Scientist: The target is the SecDF P1 head subdomain domain-containing protein from Paracoccus, and the binder is a nanobody. Target sequence: MSLIRPIIAGAMTLLALVSPAMAETLNLRVTGGQISDSGDTLNVELARQSQRDFATFTQLHVGQRMAIMLDDKVLISPMLRGPIFASSGQLSLPLLLSPEEVVALRDRLGSGKLFLRVTAPAQ
Starting nanobody sequence: DVQLQESGGGLVQAGGSLRLSCAASGSFSSNAMVGWWRQAPGKEREFVARIIRGRNIKLADSVKGRFTISIDSAENTLALQMNRLKPEDTAVYYCFAIQILEYWGQGTQVTVSS

This is the structural model for those sequences.
């Protein structure tokens, strides 16, 4: 009688095992970079572990739309057609920021405390 | 990856017009930057024009009032309309895109004779 409870609980936890679809998130540590003179391009250098993580993440999410975010702002959201290998360790991202926001971002790049967030649908 | 191919270059007399096109093999994000740079012989590449999100336009001062940039996002086609061309506009014109990486076309020659 009591040994059947674990099996029935296993069947009951089938409902608990049905997780809702969720976004998968990756944080990229930025070790350096610069903003173009016009303020419309962010060039970032990634920490080595972040370079590897990004390559793996894009490989796992081929066929899905990915977003790269600065704080809560989406910088770019392409459909992934294949893995992305930033072999140089650098990304180039478009910016639409006010002049004041560009100044603040340059300060953050200089501080070494900048992260980018990458999101895609959970598998 | 995105592959870019320019077309529409050629020889034109000063005061004439040309329209450059850039076809993309992939799709751009709505947030992508696309545009044009040029390089004259013996000079560094110089910025010409770019558009972000299909609407935020910047032109180099040297081409304002003469050049117009546009994009047809349904066809992934970028265009540069060049009017009142001058000999100093002679260059190889490169299409570029910035998404996650930087992508460049192979270039198209524009020659403006006096």
């Amino acid at each position: 009688m009591s040994l059947i409870r674990p099996i029935i609980a296993g069947a009951m936890t089938l409902l608990a095992l049905v997780s809702p679809a969720m976004a998968e998130t990756l944080n990229l540590r930025v070790t350096g970079g610069q903003i173009s003179d016009s303020g419309d391009t962010l060039n970032v250098e990634l920490a080595r572990q972040s370079q590897r993580d990004f390559a793996t993440f894009t490989q796992l999410h081929v066929g899905q739309r990915m977003a790269i975010m600065l704080d809560d702002k989406v910088l770019i959201s392409p459909m992934l057609r294949g893995p992305i290998f930033a072999s140089s360790g650098q990304l180039s991202l478009p910016l639409l920021l006010s002049p004041e926001e560009v100044v603040a971002l340059r300060d953050r790049l200089g501080s070494g405390k900048l992260f980018l967030r990458v999101t895609a649908p959970a598998q | 990856d995105v592959q870019l191919q320019e077309s529409g270059g050629g020889l034109v007399q000063a005061g004439g017009s040309l329209r450059l096109s850039c076809a993309a093999s992939g799709s751009f994000s709505s947030n992508a930057m696309v545009g044009w740079w040029r390089q004259a012989p013996g000079k560094e590449r110089e910025f010409v024009a770019r558009i972000i999100r299909g609407r935020n336009i910047k032109l180099a001062d040297s081409v304002k009032g003469r050049f117009t940039i546009s994009i047809d996002s349904a066809e992934n086609t970028l265009a540069l309309q060049m009017n009142r061309l001058k000999p100093e506009d002679t260059a190889v014109y490169y299409c570029f895109a910035i998404q996650i990486l930087e992508y460049w076309g192979q270039g198209t020659q524009v020659t403006v004779s006096s």
How does the starting design sit on the target?

Colleague: All three binding loops take part. Everything here is computed, not measured: the structures are modelled, and each effect on binding comes from a structure prediction model's scoring of the interface. Whether any of these designs really binds is unknown.

In CDR3, the binder's Ile100 sits among the target's Phe54, Ile68, Pro78 and Ile84, and its backbone hydrogen-bonds with the backbone of the target's Ser92. Ile98 rests against the target's Thr41, Ser92 and Leu93. In CDR1, the side chains of Ser29 and Asn31 hydrogen-bond to the target's backbone, Ser29 at Ser77 and Asn31 at Val74 and Leu75. In CDR2, Arg50 forms a salt bridge with the target's Asp40, while Ile52, Arg53 and Asn56 lie against its Leu96.

Scientist: Start with CDR2. Does the K58N variant enhance binding of the binder to the target?

Colleague: No, it is predicted to reduce binding, and by a large margin, so the starting design remains the incumbent. Lys58 only grazes the target's Ser38. With Asn58 the model no longer settles on a reliable placement, so there are no new contacts to read. Asparagine is shorter and uncharged, and the lost positive charge may matter near the target's acidic Asp40. That is an inference, and so light a contact doesn't explain so large a drop.

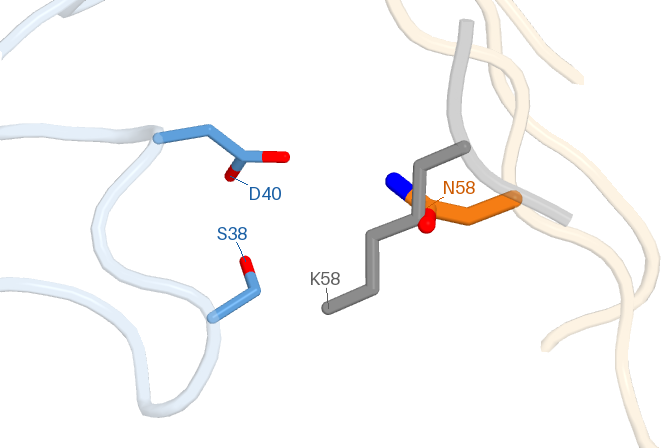
K58N, with the old side chain in gray, the new one in orange and the target's Ser38 and Asp40 in blue. These views use one predicted model apiece and draw its polar contacts as dashes; the description keeps to bonds found in a majority of the models.

Scientist: Now a pair, one edit in CDR2 and one in CDR3. Had R53Y/I98W been chosen, would the binder have held onto the target more firmly?

Colleague: No, far less firmly, by the prediction, and the incumbent stays. Before the edits, Arg53 lies against the target's Leu96, and Ile98 touches Thr41, Ser92 and Leu93. Afterwards neither new side chain has a dependable position. Both edits bring in a large aromatic ring, and the space around Ile98 may not admit one as big as tryptophan's. Since the edits came together, the blame can't be divided between them.

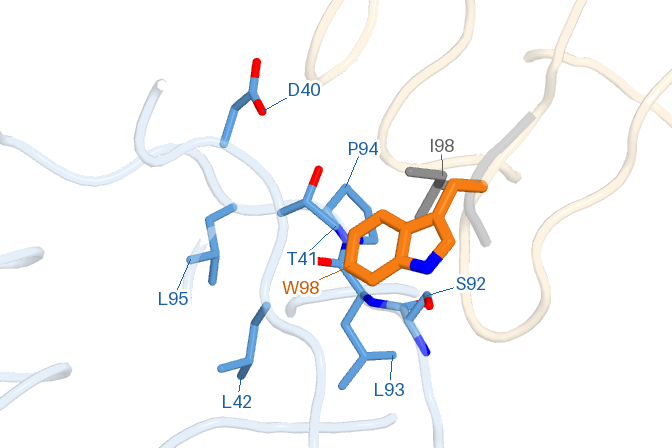
I98W laid onto the earlier design's pose, near the target's Asp40, Thr41, Leu42, Ser92, Leu93, Pro94 and Leu95.

Scientist: On to CDR1. If the N31W variant were made, would it lose grip on the target?

Colleague: Yes, its grip is expected to loosen greatly, and the incumbent is unchanged. Asn31 is a small polar residue whose side chain hydrogen-bonds to the backbone of the target's Val74 and Leu75 while touching Leu75 and Ile76. Trp31 is much bulkier and mostly nonpolar, and the model finds no trustworthy pose for it. A likely reason is that a spot suited to a compact polar group can't take that bulk.

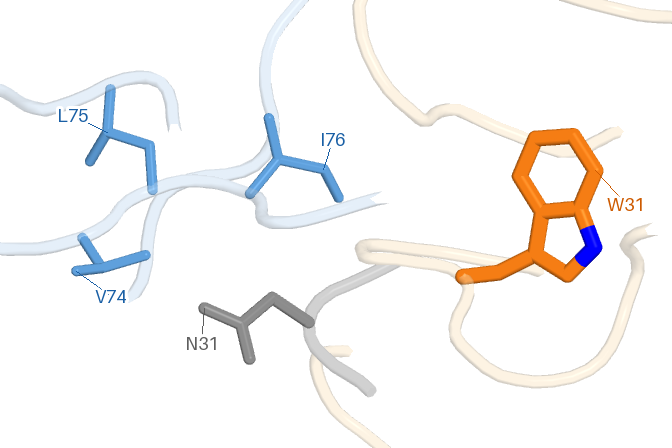
N31W laid onto the earlier design's pose, with the target's Val74, Leu75 and Ile76.

Scientist: Next door in the same loop, does the S30D variant enhance binding of the binder to the target?

Colleague: Yes, it is predicted to enhance binding, and S30D is carried forward in the new incumbent. The contacts don't say why. Ser30 has no lasting contact with the target, and neither does Asp30. The edit swaps a small neutral side chain for a negatively charged one, but nothing in the modelled interface shows how that helps.

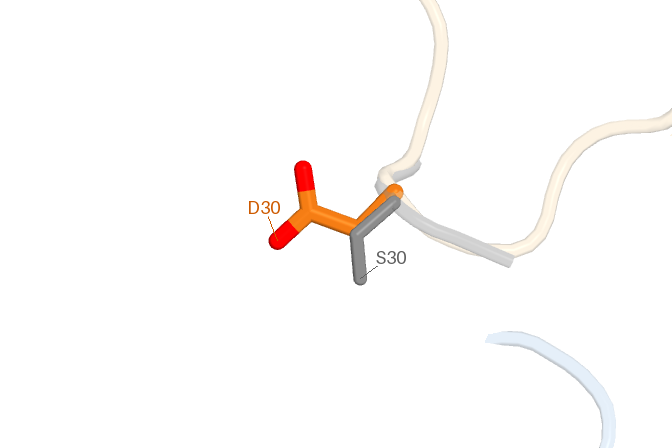
S30D, where no target residue is close enough to be drawn.

Scientist: Another pair, then, in CDR2 and CDR3. Had R50K/I100L been chosen on top of that, would the binder have held on more firmly?

Colleague: No, less firmly, according to the prediction, so the incumbent keeps its place. Lys50 still forms the salt bridge with the target's Asp40, as one positive charge replaces another. Leu100 keeps the backbone hydrogen bond with Ser92 and stays near Ile68, Pro78 and Ile84, but it exchanges Phe54 for Met66. Nearby, the binder's Leu101 lets go of the target's Ala86. Leucine is as large as isoleucine but branches differently, which may suit this pocket less well. Even so, the pair doesn't show which edit costs more.

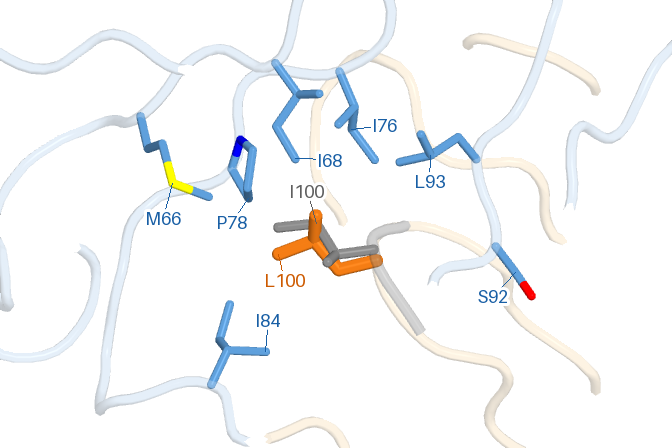
I100L, with the target's Met66, Ile68, Ile76, Pro78, Ile84, Ser92 and Leu93.

Scientist: Back to position 31, this time with a charged residue. If the N31R variant were made, would it lose grip on the target?

Colleague: Yes, its grip is predicted to loosen, and the incumbent stands. In the incumbent, Asn31 hydrogen-bonds to the backbone of the target's Leu75 and touches Leu75 and Ile76. Arg31 keeps only the contact with Ile76. Like tryptophan, arginine is much larger than asparagine, so size may again be what costs the binder its close fit here.

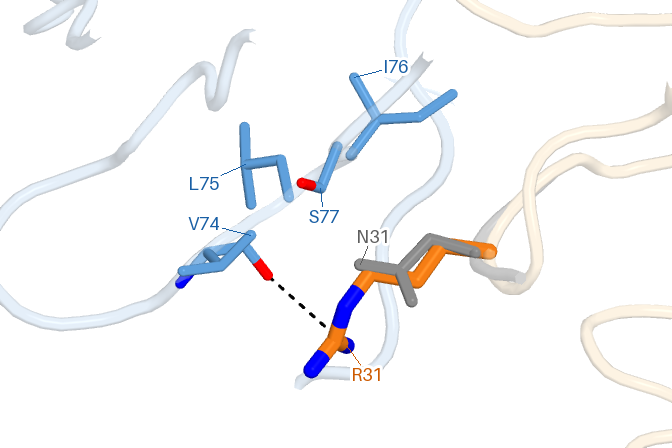
N31R, with the target's Val74, Leu75, Ile76 and Ser77.

Scientist: What about trimming the CDR3 residue at the center? Does the I100V variant enhance binding of the binder to the target?

Colleague: Yes, the prediction is that it enhances binding, and the incumbent now carries I100V as well as S30D. Val100 gives up the target's Pro78 but stays against Phe54, Ile68 and Ile84, and the backbone hydrogen bond with Ser92 holds. Valine is one carbon smaller than isoleucine and just as nonpolar. Perhaps the slightly smaller side chain sits more comfortably in this greasy pocket.

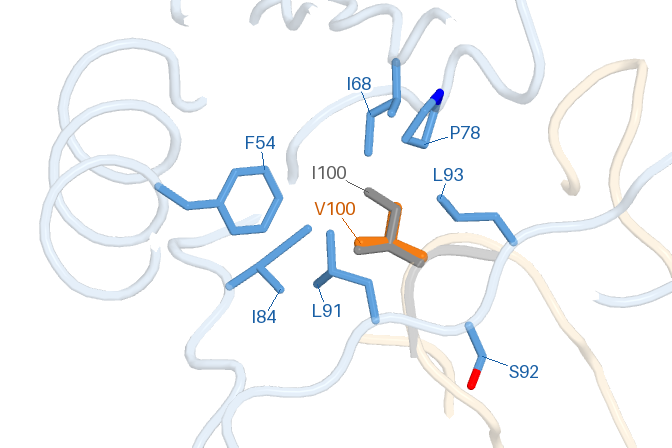
I100V, with the target's Phe54, Ile68, Pro78, Ile84, Leu91, Ser92 and Leu93.

Scientist: Then Met33, at the end of CDR1. Had M33I been chosen, would the binder have held on more firmly?

Colleague: No, about as firmly as before, by the prediction, so the edit isn't adopted. Met33 lies against the target's Asp40. Ile33 does too, and adds Pro94. Elsewhere, the binder's Asn56 loses Leu96 and its Ile98 loses Pro94. One nonpolar side chain replaces another, and the gains and losses may roughly cancel.

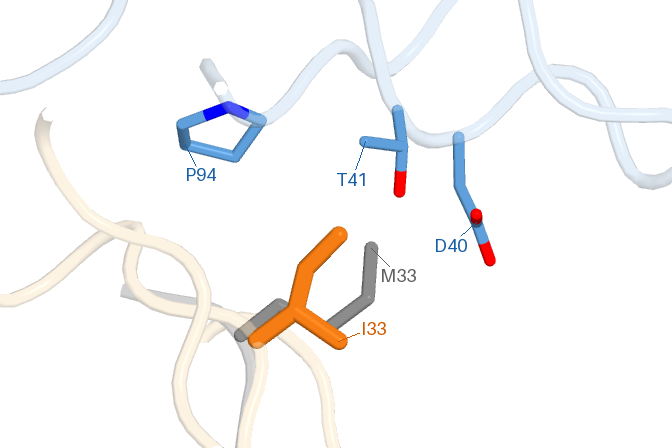
M33I, with the target's Asp40, Thr41 and Pro94.

Scientist: If position 100 likes a smaller residue, how far can that go? If the V100A variant were made, would it lose grip on the target?

Colleague: Yes, its grip is expected to loosen, and valine stays in the incumbent. Ala100 keeps the backbone hydrogen bond with the target's Ser92, but its side chain no longer reaches Phe54, Ile68 or Ile84. Alanine is nonpolar too, so the likely problem is size: it is too short to fill the pocket.

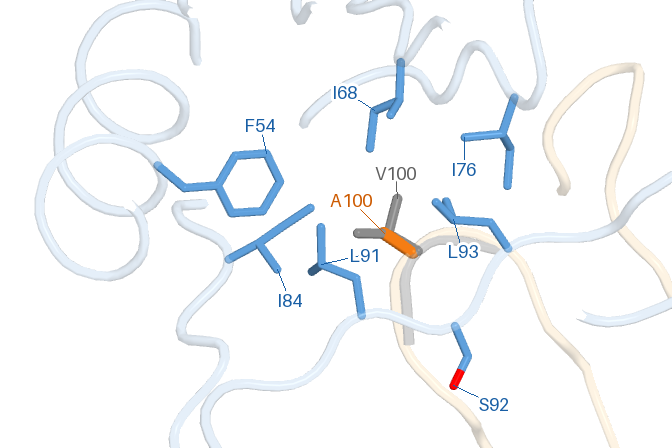
V100A, with the target's Phe54, Ile68, Ile76, Ile84, Leu91, Ser92 and Leu93.

Scientist: Here is a pair within CDR1. Does the G26S/S29R variant enhance binding of the binder to the target?

Colleague: No, it is predicted to reduce binding severely, and the incumbent is kept. Gly26 has only a glancing contact with the target's Arg81, and Ser26 has none that lasts. Ser29 touches Ile76 and Pro78 and hydrogen-bonds to the backbone of Ser77, all of which Arg29 gives up. Asn31 also loses its hydrogen bond to Leu75. The binder's Arg53 gains hydrogen bonds to the backbone of Val74 and Leu75, but these don't make up the difference. Arginine may simply be too big where serine fits, though the two edits can't be separated.

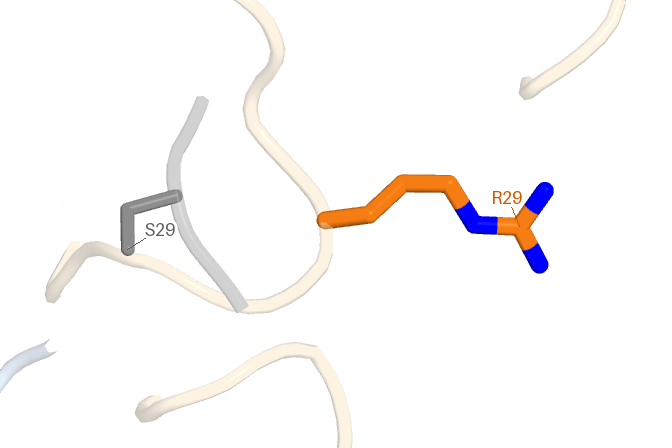
S29R with the old binder laid onto the new pose, where no target residue is close enough to be drawn.

Scientist: Now the salt bridge itself. Had R50S been chosen, would the binder have held on more firmly?

Colleague: No, less firmly, the prediction says, and Arg50 remains. Serine is short and uncharged, so it can't pair with the target's Asp40, and Ser50 makes no lasting contact at all. The binder's Lys58 steps in with a salt bridge to Asp40, while Asn56 drops Leu96. The replacement charge evidently doesn't restore everything, which suggests that Arg50 is well placed for this job.

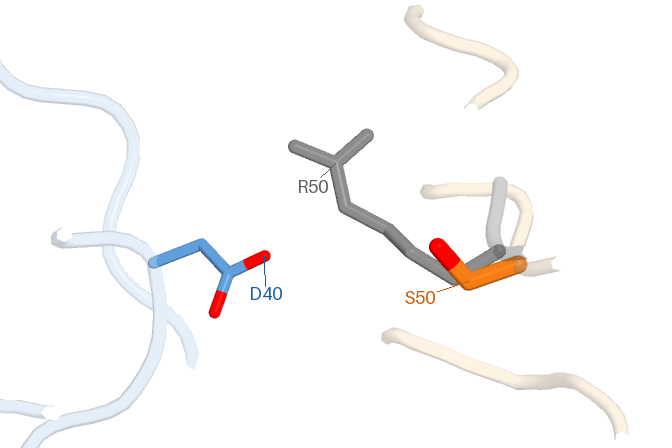
R50S, with the target's Asp40.

Scientist: Threonine is close to valine in size and shape. If the V100T variant were made, would it lose grip on the target?

Colleague: Yes, its grip is predicted to loosen a great deal, and the incumbent is unchanged. Val100 sits against the target's Phe54, Ile68 and Ile84, whereas Thr100 has no pose the model can stand behind. Because the two residues are so alike in size, the comparison points to polarity: threonine's hydroxyl is probably unwelcome among these nonpolar side chains.

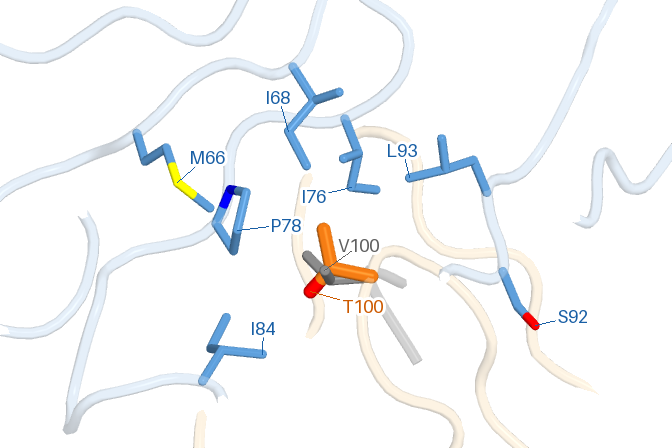
V100T laid onto the earlier design's pose, with the target's Met66, Ile68, Ile76, Pro78, Ile84, Ser92 and Leu93.

Scientist: Could a ring in CDR2 cover more of the target? Does the I52Y variant enhance binding of the binder to the target?

Colleague: No, it is predicted to reduce binding heavily, so Ile52 stays. On contacts alone that is surprising. Ile52 touches only the target's Leu96, while Tyr52 reaches Pro94, Leu95 and Leu96, and the binder's Ile98 gains Thr41. The one listed loss is Asn56 from Leu96. Tyrosine is larger and more polar than isoleucine, but the contacts don't account for a drop of this size.

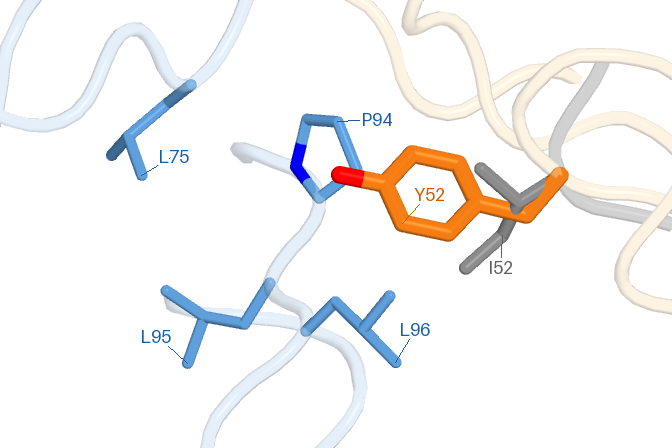
I52Y, with the target's Leu75, Pro94, Leu95 and Leu96.

Scientist: Another pair across CDR2 and CDR3. Had R53S/E102K been chosen, would the binder have held on more firmly?

Colleague: Yes, more firmly, by the prediction, and both edits join the incumbent. By this stage Arg53 has no lasting contact with the target, and Ser53 merely brushes Leu96. Glu102 touches Ser92 only lightly, while Lys102 rests against it properly, and the binder's Ile98 picks up Thr41. The firmer contact at 102 may contribute, but neither edit is tested alone, so the credit stays with the pair.

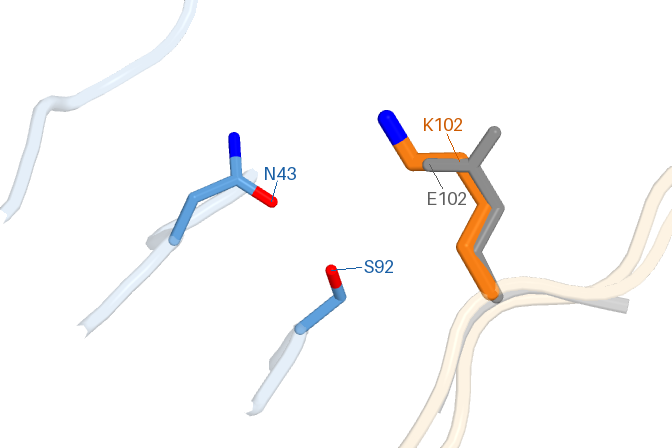
E102K, with the target's Asn43 and Ser92.

Scientist: Position 100 again, with an amide. If the V100N variant were made, would it lose grip on the target?

Colleague: Yes, its grip is expected to loosen badly, and valine keeps its place. Asn100 has no reliable pose, so the contacts with the target's Phe54, Ile68 and Ile84 can't be counted on. Asparagine is strongly polar, and as with threonine, that probably counts against it in a nonpolar pocket.

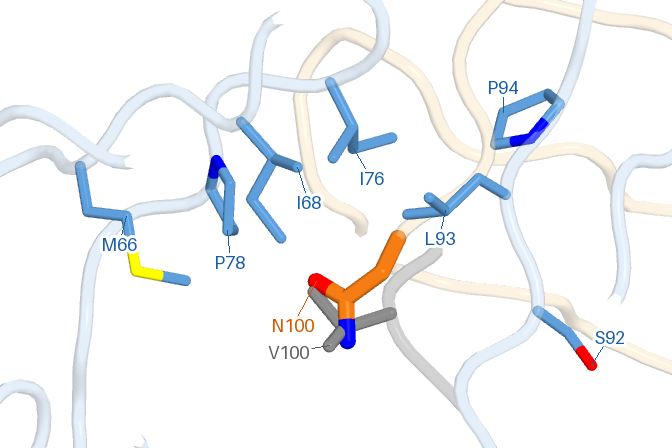
V100N laid onto the earlier design's pose, with the target's Met66, Ile68, Ile76, Pro78, Ser92, Leu93 and Pro94.

Scientist: And a large aromatic there? Does the V100Y variant enhance binding of the binder to the target?

Colleague: No, the prediction is that it reduces binding, and the incumbent stays as it is. Tyr100 keeps the backbone hydrogen bond with the target's Ser92 and the contact with Ile84, and it gains Pro78, but it loses Phe54 and Ile68. The binder's Leu101 also comes away from Ile84. Tyrosine is probably too bulky to settle where valine does.

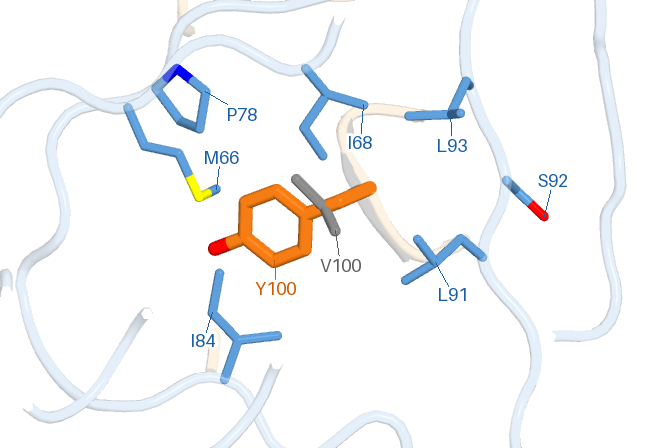
V100Y, with the target's Met66, Ile68, Pro78, Ile84, Leu91, Ser92 and Leu93.

Scientist: Here are two phenylalanines at once, in CDR1 and CDR3. Had N31F/L101F been chosen, would the binder have held on more firmly?

Colleague: No, much less firmly, as predicted, and neither edit is kept. Phe31 has no lasting contact, so Asn31's hydrogen bond to Leu75 and its touch on Leu75 and Ile76 are gone. Phe101 keeps the target's Ile84 and trades Ala86 for Gln90 and Leu91. Around them, Ser29 loses Ile76 and Pro78, and Met33 loses Asp40. Ala32 gains Ile76 and Pro94, and Lys58 gains a salt bridge with Asp40, without rescuing the design. Phenylalanine can't replace asparagine's side-chain hydrogen bond, which may be part of the cost, but the pair leaves each edit's share open.

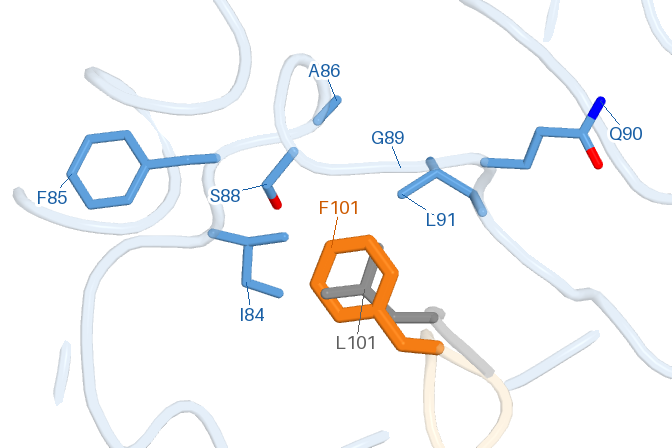
L101F, with the target's Ile84, Phe85, Ala86, Ser88, Gly89, Gln90 and Leu91.

Scientist: M33I made little difference earlier, but the incumbent has changed since. If the M33I variant were made now, would it lose grip on the target?

Colleague: Yes, this time its grip is predicted to loosen, and Met33 stays. Both side chains touch the target's Asp40 and Pro94, so the direct contacts don't explain the result. The changes lie elsewhere: Ile52 gains Asp40 and Leu101 gains Leu91, but Asn56 loses Leu96 and Lys102 loses Ser92. Those losses may outweigh the gains.

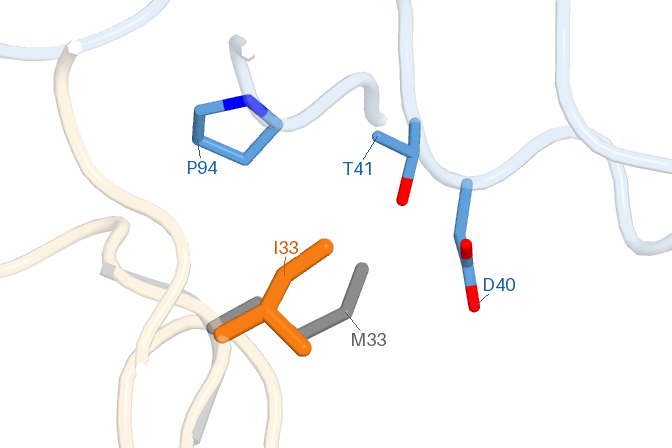
M33I in the later incumbent, with the target's Asp40, Thr41 and Pro94.

Scientist: So which design comes out on top, and what sets it apart from the start?

Colleague: The incumbent that took in R53S/E102K is the overall best. It carries S30D, R53S, I100V and E102K, and it is predicted to bind far better than the starting design, with a confidently modelled interface. Final nanobody sequence: DVQLQESGGGLVQAGGSLRLSCAASGSFSDNAMVGWWRQAPGKEREFVARIISGRNIKLADSVKGRFTISIDSAENTLALQMNRLKPEDTAVYYCFAIQVLKYWGQGTQVTVSS

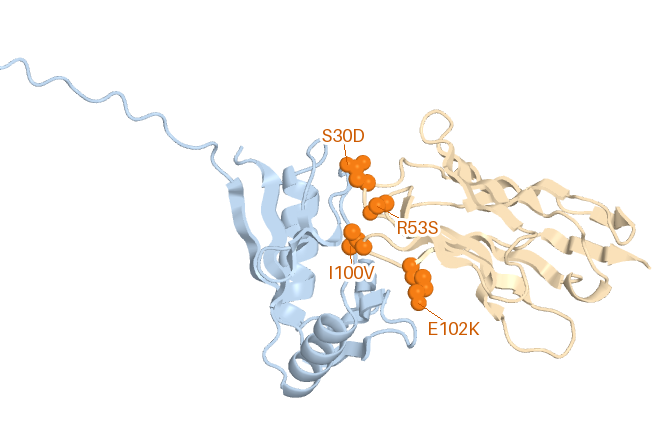
The whole final complex, with the target in pale blue, the binder in pale orange and the side chains that differ from the start as orange spheres.

Scientist: What does this target want from a binder, then?

Colleague: The clearest lesson is at position 100 in CDR3, which faces the target's Phe54, Ile68 and Ile84. The predictions favor a mid-sized, branched, nonpolar side chain there, with valine best of those tried. Alanine is too small, tyrosine seems too large, and threonine and asparagine are probably too polar. Leucine also does worse, though only alongside R50K. Keeping the backbone hydrogen bond with Ser92 isn't enough, since alanine and tyrosine keep it and still lose ground.

In CDR1, position 31 favors asparagine, small and able to hydrogen-bond to the target's backbone at Leu75. Tryptophan and arginine both do worse there, as does phenylalanine in a pair, so bulk is best avoided. Ser29 looks similar, though its only test is paired with G26S. Methionine at 33 is the safer choice, as isoleucine is neutral in one background and worse in another. Aspartate at 30 is favored for reasons the contacts don't show.

In CDR2, the target's Asp40 calls for a positive charge at position 50. Arginine serves well, serine does worse, and lysine keeps the salt bridge but is tested only in a losing pair. Lys58 is worth keeping too. Ile52 should stay, since tyrosine is predicted to be much worse despite touching more of the target, a reminder that more contacts don't guarantee a better design.

Some doubts remain. Serine at 53 and lysine at 102 are favored only as a pair, and the warnings against large aromatics at 98 and 101 also come from paired edits.